# Changing a nanobody against a muconolactone isomerase domain

The target is a muconolactone isomerase domain-containing protein from a Burkholderiaceae bacterium.

Target sequence: MTALCACSAPASMPHSDTAPVIAALIVKPRVTTSDPAAVLKPMRATLGEAAGTRYVRALAGDAHLVHLTGPAQPGEVAQLIERLRSSAAFQYVELDSMMKIR

Starting nanobody, numbered sequentially along the chain: QVQLVESGGGLVQAGGSLRLSCAASGFTYKVWRMEWYRQAPGKEREGVALITMGGHGTRYADSVKGRFTISRDNAKNTVYLQMNSLKPEDTAVYYCNVAASDPSGDIRDYWGQGTQVTVSA

Predicted structure:
């Protein structure tokens, strides 16, 4: 009772992969790239500890789908988008979808 | 239960037009983004167009900008692709994709079976 208990419940296993997805964003970097790391690095630099990011996939028009994760809450998504929009790294950042509150 | 039904593909001469439709059914929760992709023989699948739930956020591949228009009817959960001024290089299988909530509340991508578009010179 062991790895299963640790996987399902315990707070002792906090990972970014287990942080809840709160929204999906459409992001276009100002410098066109197909490299997920090149998209995420400036996002993470801008967001710091306010939210996590997970790359999902490329979209049309050299845009990218990226999930925002905790610790941010759904009510903070608009503020986080405006922070990202203020960065010179991005041509645009738009809300794609919001996750259902659990 | 969830189904994506594509229609509107076919053979057309260069300069012609086609309208693709993709009806999404079986979703009990919100349907968010809708998209069209295409895959030509020997090439990787590429994104053609996307439209966000509100209909304001449309994006296009540079190769189709000005010629293709994506739209959606949220009452029917249907996405359309109006393709004008078609060129032989537009020949491909076209796939719809929708981002929708599953019964657990998570957002997932769902894919259609594809419809062939062939543009003759």
């Amino acid at each position: 009772m062991t790895a299963l208990c640790a996987c399902s419940a315990p707070a002792s296993m906090p990972h970014s992969d287990t942080a809840p997805v709160i929204a999906a964003l459409i992001v276009k970097p100002r410098v066109t790239t197909s490299d997920p790391a090149a998209v995420l690095k400036p996002m993470r630099a801008t967001l710091g500890e306010a939210a996590g990011t997970r790359y999902v996939r490329a979209l049309a028009g050299d845009a990218h789908l990226v999930h925002l994760t905790g610790p941010a809450q759904p009510g903070e998504v608009a503020q986080l988008i405006e922070r990202l929009r203020s960065s010179a790294a991005f041509q645009y950042v738009e809300l794609d979808s919001m996750m259902k509150i659990r | 239960q969830v189904q994506l039904v594509e229609s509107g593909g076919g053979l057309v001469q260069a300069g012609g037009s086609l309208r693709l439709s993709c009806a999404a059914s079986g979703f009990t929760y919100k349907v968010w983004r809708m998209e069209w992709y295409r895959q030509a023989p020997g090439k990787e699948r590429e994104g053609v167009a996307l439209i966000t739930m509100g209909g304001h956020g449309t994006r296009y591949a540079d190769s189709v900008k000005g010629r293709f228009t994506i739209s959606r009817d949220n009452a029917k959960n249907t996405v359309y692709l109006q393709m004008n001024s078609l060129k032989p290089e537009d020949t491909a299988v076209y796939y719809c994709n929708v981002a929708a909530s599953d019964p657990s509340g998570d957002i997932r991508d769902y894919w259609g079976q594809g419809t062939q578009v062939t543009v003759s010179a």

None of these nanobodies has been made or assayed; all structures and outcomes are computed.

## Thr52Leu

Problem: How does the starting nanobody fare with leucine replacing Thr52 in CDR2?

Solution: It is a poorer predicted binder. Threonine only grazes the target's Ile26 and Leu95, and with leucine the model finds no reliable binding position. The larger side chain may not fit.

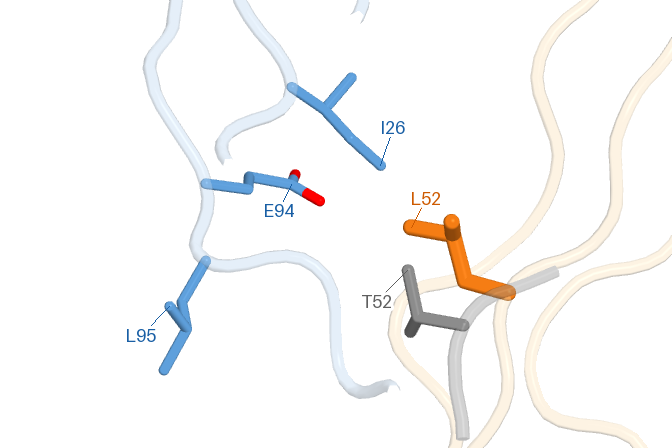
Thr52Leu near Ile26, Glu94 and Leu95, with the old side chain gray, the new one orange and target residues blue. The close-ups each come from a single predicted structure, whose polar contacts are dashed; the text follows the consensus of the predictions, so the two can differ.

## Ala49Thr/Ile107Ser

Problem: What follows from combining framework Ala49Thr with Ile107Ser in CDR3?

Solution: The prediction is about level, so the starting design remains the current lead. Either residue at 49 just brushes target Ala60. Ile107 rests against target Ser97 and Met99, whereas serine scarcely reaches Met99. The binder's Trp32 and Arg33 also lose some packing, apparently at little net cost.

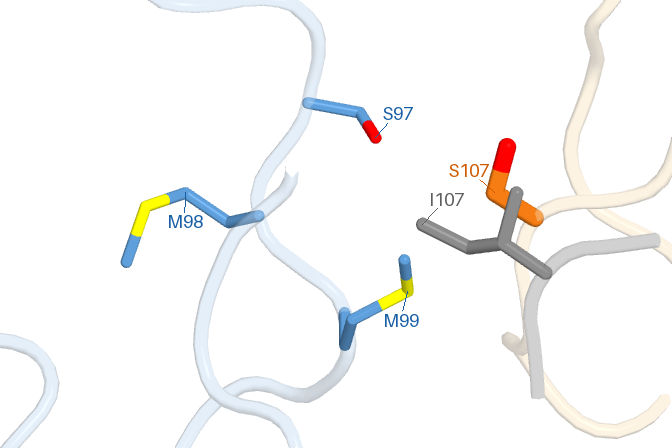
Ile107Ser beside target Ser97, Met98 and Met99.

## Thr52Ala

Problem: What happens when Thr52 shrinks to alanine?

Solution: Predicted binding is essentially unchanged, and the change is not kept. Alanine retains the faint contact with target Ile26 and loses that with Leu95. Threonine's hydroxyl and methyl groups seem to contribute little.

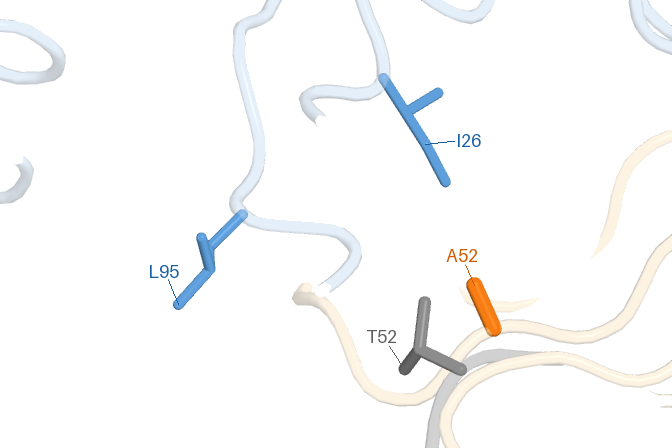
Thr52Ala beside target Ile26 and Leu95.

## Leu50Phe/Gly54Ala

Problem: How do Leu50Phe and Gly54Ala, both in CDR2, affect the design?

Solution: This variant comes out ahead in the prediction and becomes the current lead. Leu50 leans on target Leu59 alone, while phenylalanine also covers Ile26, Ala60 and Ala63, a nonpolar patch suited to a broad ring. The binder's Tyr37 gains a hydrogen bond to the backbone of target Ala58. Neither residue at 54 makes lasting contact, though this variant cannot separate the two changes.

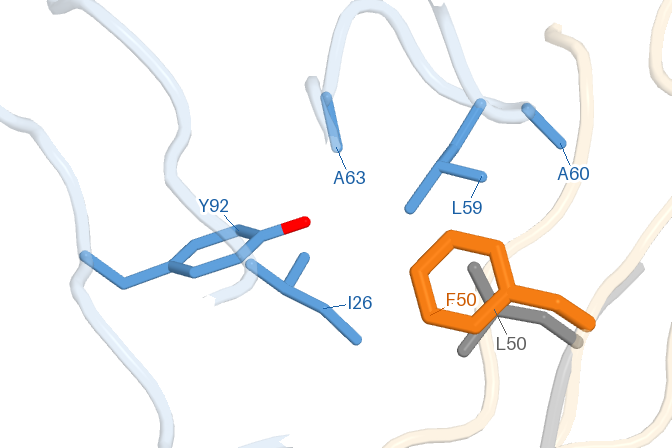
Leu50Phe among target Ile26, Leu59, Ala60, Ala63 and Tyr92.

## Lys30Ser

Problem: Does replacing CDR1's Lys30 with serine matter?

Solution: The variant roughly ties with the current lead in the prediction and is set aside. Neither side chain steadily touches the target, which may be why the charge is dispensable.

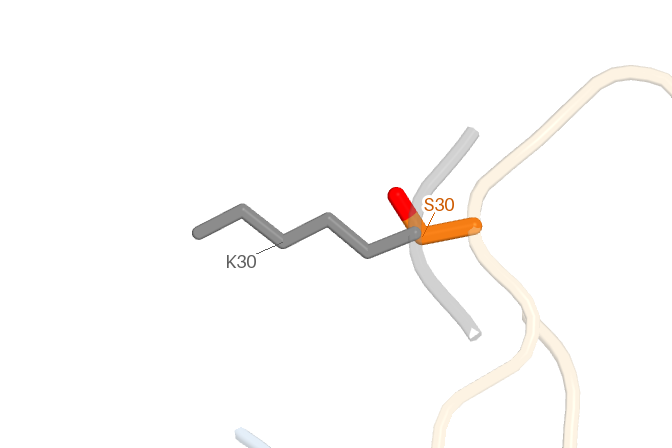
Lys30Ser, with no target residue near enough to draw.

## Ile107Phe

Problem: What does phenylalanine do in place of CDR3's Ile107?

Solution: It is neither a better nor a poorer predicted binder, so isoleucine stays. Isoleucine lies along target Ser97, Met98 and Met99; the ring keeps Met99 but otherwise turns to Val21 and His67. One set of contacts appears to replace another of similar worth.

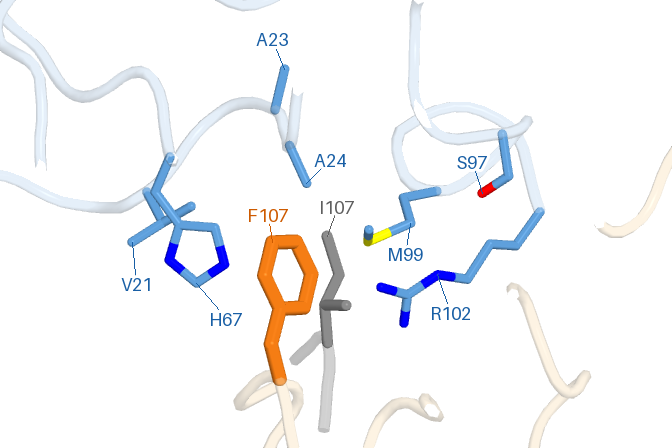
Ile107Phe near target Val21, His67, Ser97 and Met99.

## Thr52Glu

Problem: How does the current lead respond to glutamate at position 52?

Solution: It falls far behind in the prediction. Here threonine lightly touches target Ile26 and Asp96, while the glutamate variant has no dependable docked arrangement. Extra length may crowd the site, as suspected for leucine, and the negative charge may also repel Asp96.

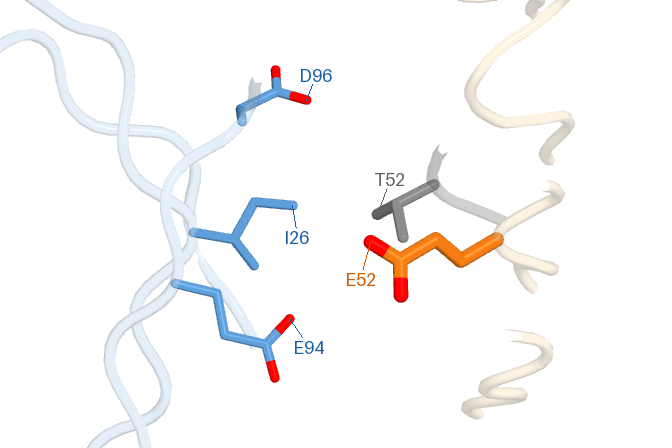
Thr52Glu near target Ile26, Glu94 and Asp96.

## Phe50Leu/Pro103Ser

Problem: What if Phe50 returns to leucine while CDR3's Pro103 becomes serine?

Solution: The result is a poorer predicted binder. Contact at 50 shrinks to target Leu59, and the binder's Tyr37 loses its hydrogen bond to target Ala58. Position 103 has no steady contact either way. Losing the ring is the likelier cause, although removing proline could loosen the loop.

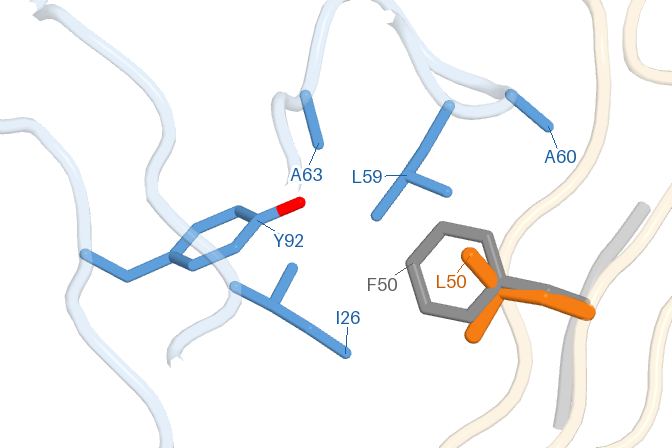
Phe50Leu among target Ile26, Leu59, Ala60, Ala63 and Tyr92.

## Tyr29Arg

Problem: What is the effect of swapping Tyr29 in CDR1 for arginine?

Solution: Arginine gives a better predicted binder, the new current lead. Tyrosine has no lasting target contact, and arginine sits near target Lys100. Like charges ordinarily repel, so the contacts do not explain the gain.

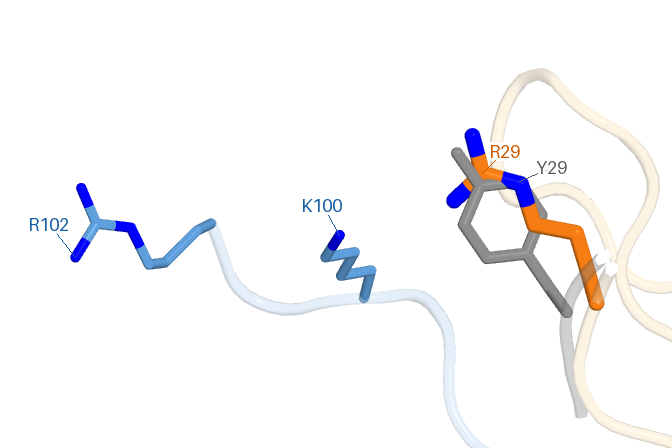
Tyr29Arg near target Lys100 and Arg102.

## Asp109Tyr

Problem: Asp109 in CDR3 forms a salt bridge with target Arg57. How does tyrosine compare?

Solution: Tyrosine comes out ahead in the prediction and joins the current lead. The salt bridge goes, but the new side chain nestles against target Val56, Leu65 and His67 and hydrogen-bonds to His67. The binder's Trp32 gains packing and a hydrogen bond with target Asp96, and its Ile107 meets target Ala23. Covering this largely nonpolar surface plausibly outweighs the lost ion pair, especially since binder Glu35 still pairs with Arg57.

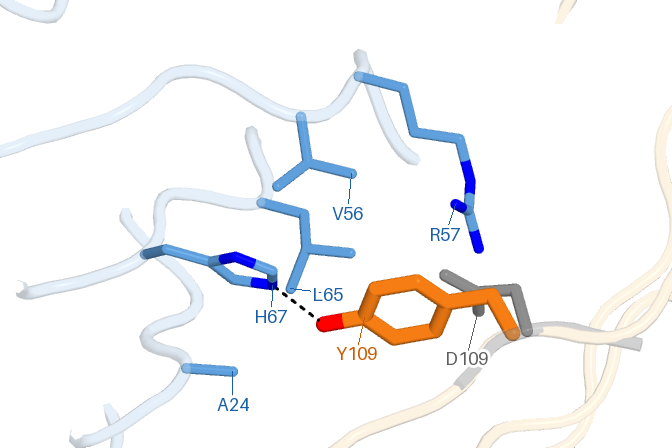
Asp109Tyr among target Val56, Arg57, Leu65 and His67.

## Arg29Tyr/Phe50Met

Problem: How does the design fare with Tyr29 restored in CDR1 and methionine at 50 in CDR2?

Solution: It is a much poorer predicted binder. Methionine keeps target Ile26 and Leu59 but misses Ala60, and the binder's Tyr109 slips off target Val56. Neither residue at 29 holds a steady contact. The blame cannot be divided from this variant alone.

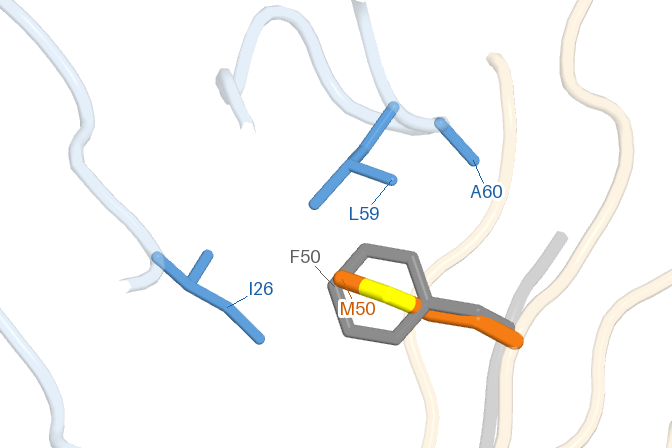
Phe50Met beside target Ile26, Leu59 and Ala60.

## Arg29Tyr

Problem: What does Arg29Tyr do by itself?

Solution: This variant comes out behind in the prediction, even though the binder's Trp32 and Ile107 pick up contact with target Met98. Position 29 stays clear of the target in both forms. The preference for arginine thus holds in both directions, without an explanation from contacts.

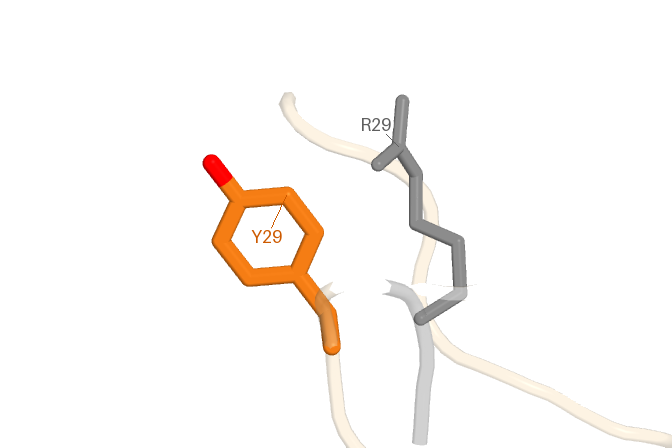
Arg29Tyr, with no target residue within drawing range.

## Phe50Met

Problem: And what does Phe50Met do by itself?

Solution: Methionine makes a poorer predicted binder. It again reaches target Ile26 and Leu59 but not Ala60, suggesting that a flexible chain covers the patch less well than a flat ring. Each change in Arg29Tyr/Phe50Met therefore has its own cost.

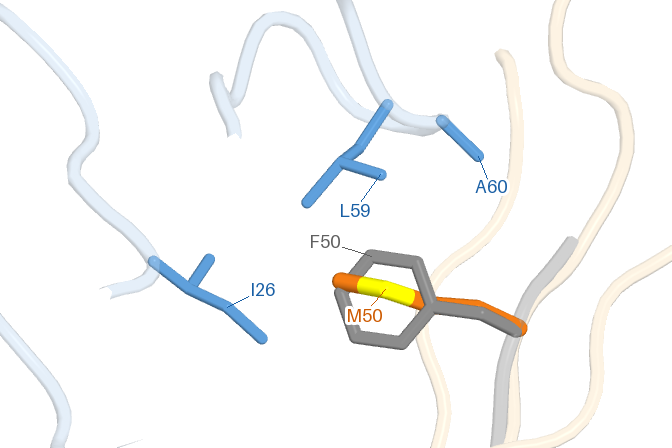
Phe50Met alone, beside target Ile26, Leu59 and Ala60.

## Ile107Tyr

Problem: What happens with tyrosine at CDR3 position 107?

Solution: The prediction puts it far behind the current lead. Isoleucine now rests on target Ala23; tyrosine instead meets Ala24, Ser97 and Met99 and hydrogen-bonds to Asp96. Meanwhile, binder Trp32 loses its own bond to Asp96, and binder Tyr37 its packing against target Arg57. The hydroxyl may compete with Trp32. Phenylalanine was tolerated, but before Tyr109 was present, so the hydroxyl's role is uncertain.

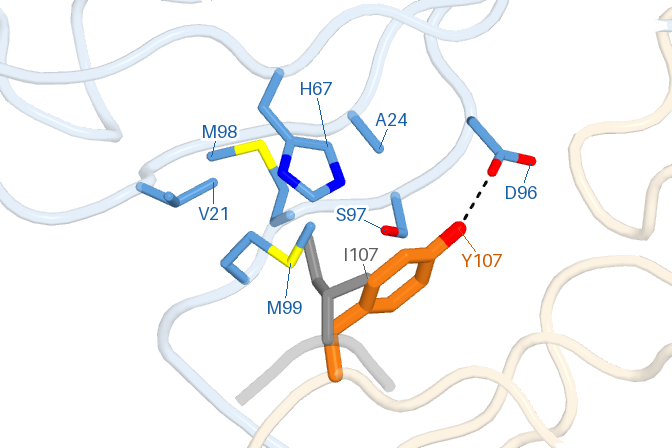
Ile107Tyr near target Ala24, Asp96, Ser97 and Met99.

## Phe50Met/Tyr109Asp

Problem: What follows when Phe50Met is paired with a return to Asp109?

Solution: A far poorer predicted binder results, with no trustworthy placement on the target. The variant lacks both the ring covering target Ile26, Leu59 and Ala60 and the ring covering Val56, Leu65 and His67. Each swap is unfavorable in separate comparisons, and their costs probably accumulate.

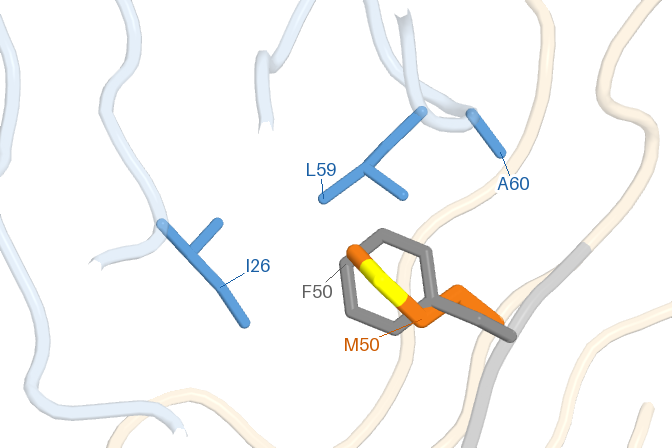
Phe50Met, from the paired variant, with target Ile26, Leu59 and Ala60.

## Phe50Val

Problem: How does valine perform at CDR2 position 50?

Solution: Valine comes out behind in the prediction. It merely skims target Ala60 and loses Ile26 and Leu59. Being hydrophobic seems insufficient without the reach to span the patch.

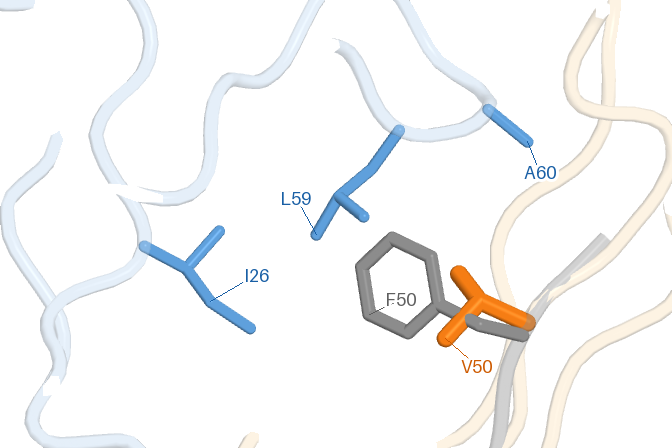
Phe50Val beside target Ile26, Leu59 and Ala60.

## Asn97Gln

Problem: What does lengthening CDR3's Asn97 to glutamine do?

Solution: It yields a poorer predicted binder. Both amides hydrogen-bond to target Arg57, while binder Arg33 shifts its packing from target Leu65 to Asp96. The extra methylene may nudge its neighbors, but the contacts offer no clear cause.

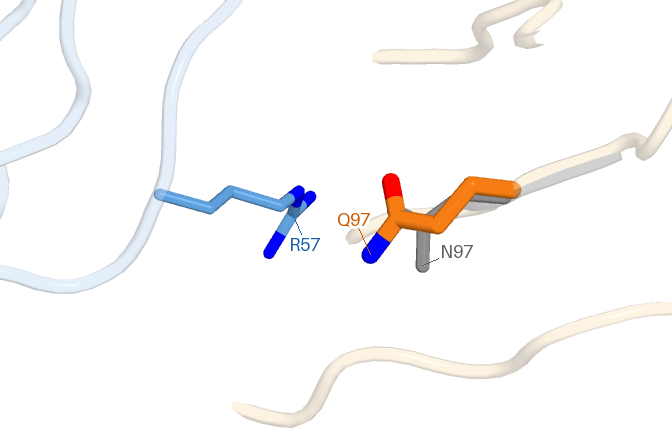
Asn97Gln beside target Arg57.

## Gly47Phe

Problem: What is the effect of phenylalanine in place of framework Gly47?

Solution: This variant trails far behind in the prediction, and no convincing complex emerges. Glycine lightly touches target Leu59 and Ala60. With the backbone already so near the target, a ring probably has no room.

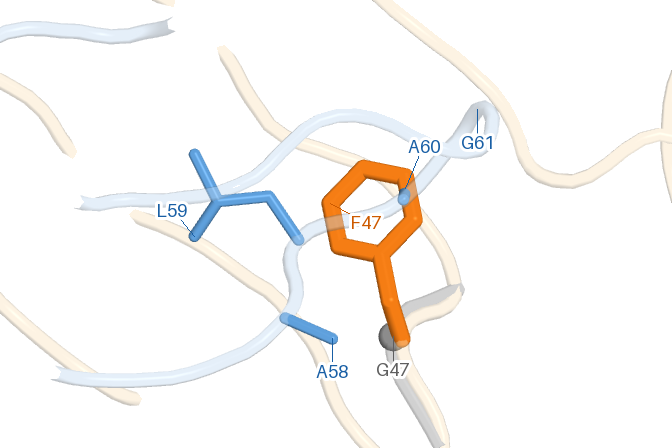
Gly47Phe laid onto the earlier design's pose, near target Ala58, Leu59, Ala60 and Gly61.

## Gly47Asn/Phe50Ile

Problem: How do framework Gly47Asn and CDR2 Phe50Ile fare together?

Solution: They give a much poorer predicted binder. Asparagine presses against target Leu59 and Ala60 and hydrogen-bonds to the Ala60 backbone, but isoleucine retains only Leu59. Binder Arg33 gains packing with target Asp96, while hydrogen bonds from binder Tyr37 to target Ala58 and binder Arg59 to target Tyr92 disappear. Crowding at 47, thinner coverage at 50, or both could be responsible.

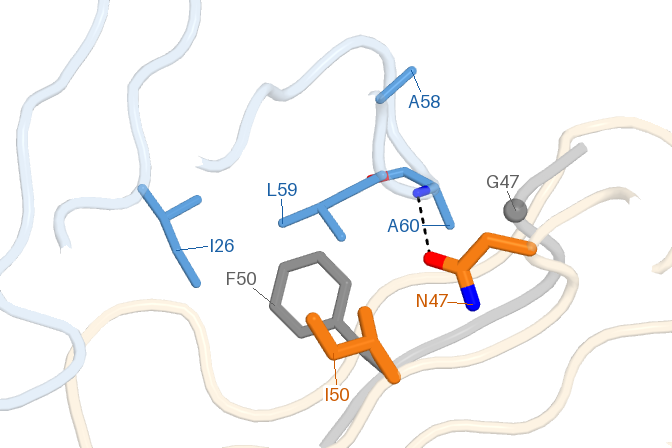
Gly47Asn/Phe50Ile beside target Ile26, Ala58, Leu59 and Ala60.

## What this target wants from a binder

The best design overall carries Tyr29Arg/Leu50Phe/Gly54Ala/Asp109Tyr. It is a far better predicted binder than the starting nanobody, with moderate confidence in its modelled interface.

Final sequence: QVQLVESGGGLVQAGGSLRLSCAASGFTRKVWRMEWYRQAPGKEREGVAFITMAGHGTRYADSVKGRFTISRDNAKNTVYLQMNSLKPEDTAVYYCNVAASDPSGDIRYYWGQGTQVTVSA

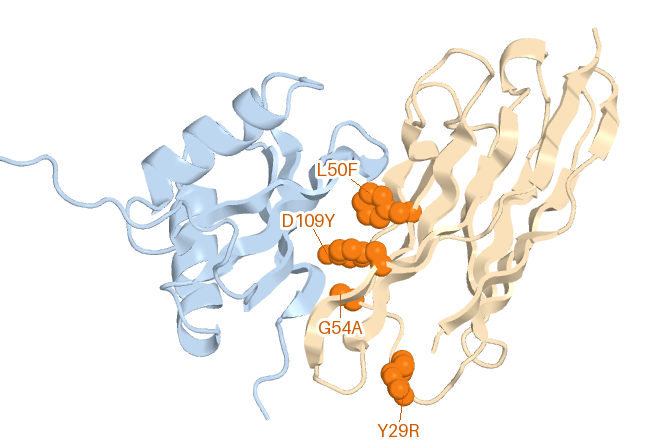
The final complex, with the target pale blue, the binder pale orange and side chains that differ from the start as orange spheres.

The predictions favor two aromatic anchors on the binder. Phe50 spans target Ile26, Leu59 and Ala60, where aliphatic replacements cover less. Tyr109 covers target Val56, Leu65 and His67, adds a hydrogen bond, and outperforms a salt-bridging aspartate.

Polar contacts accompany these anchors. Target Arg57 pairs with binder Glu35, hydrogen-bonds with Tyr37 and Asn97, and lies against Trp111. Target Asp96 engages binder Trp32 and Arg33, while target Tyr92 and Glu94 engage binder Arg59. Of these binder positions, only 97 is varied, and there the shorter amide is preferred.

Elsewhere on the binder, the predictions favor glycine at 47, a small residue at 52 and, for unexplained reasons, arginine over tyrosine at 29. They weigh against bulk at 47 or 52, especially glutamate at 52, and against tyrosine at 107 alongside Tyr109, where a new hydrogen bond comes at the expense of existing contacts.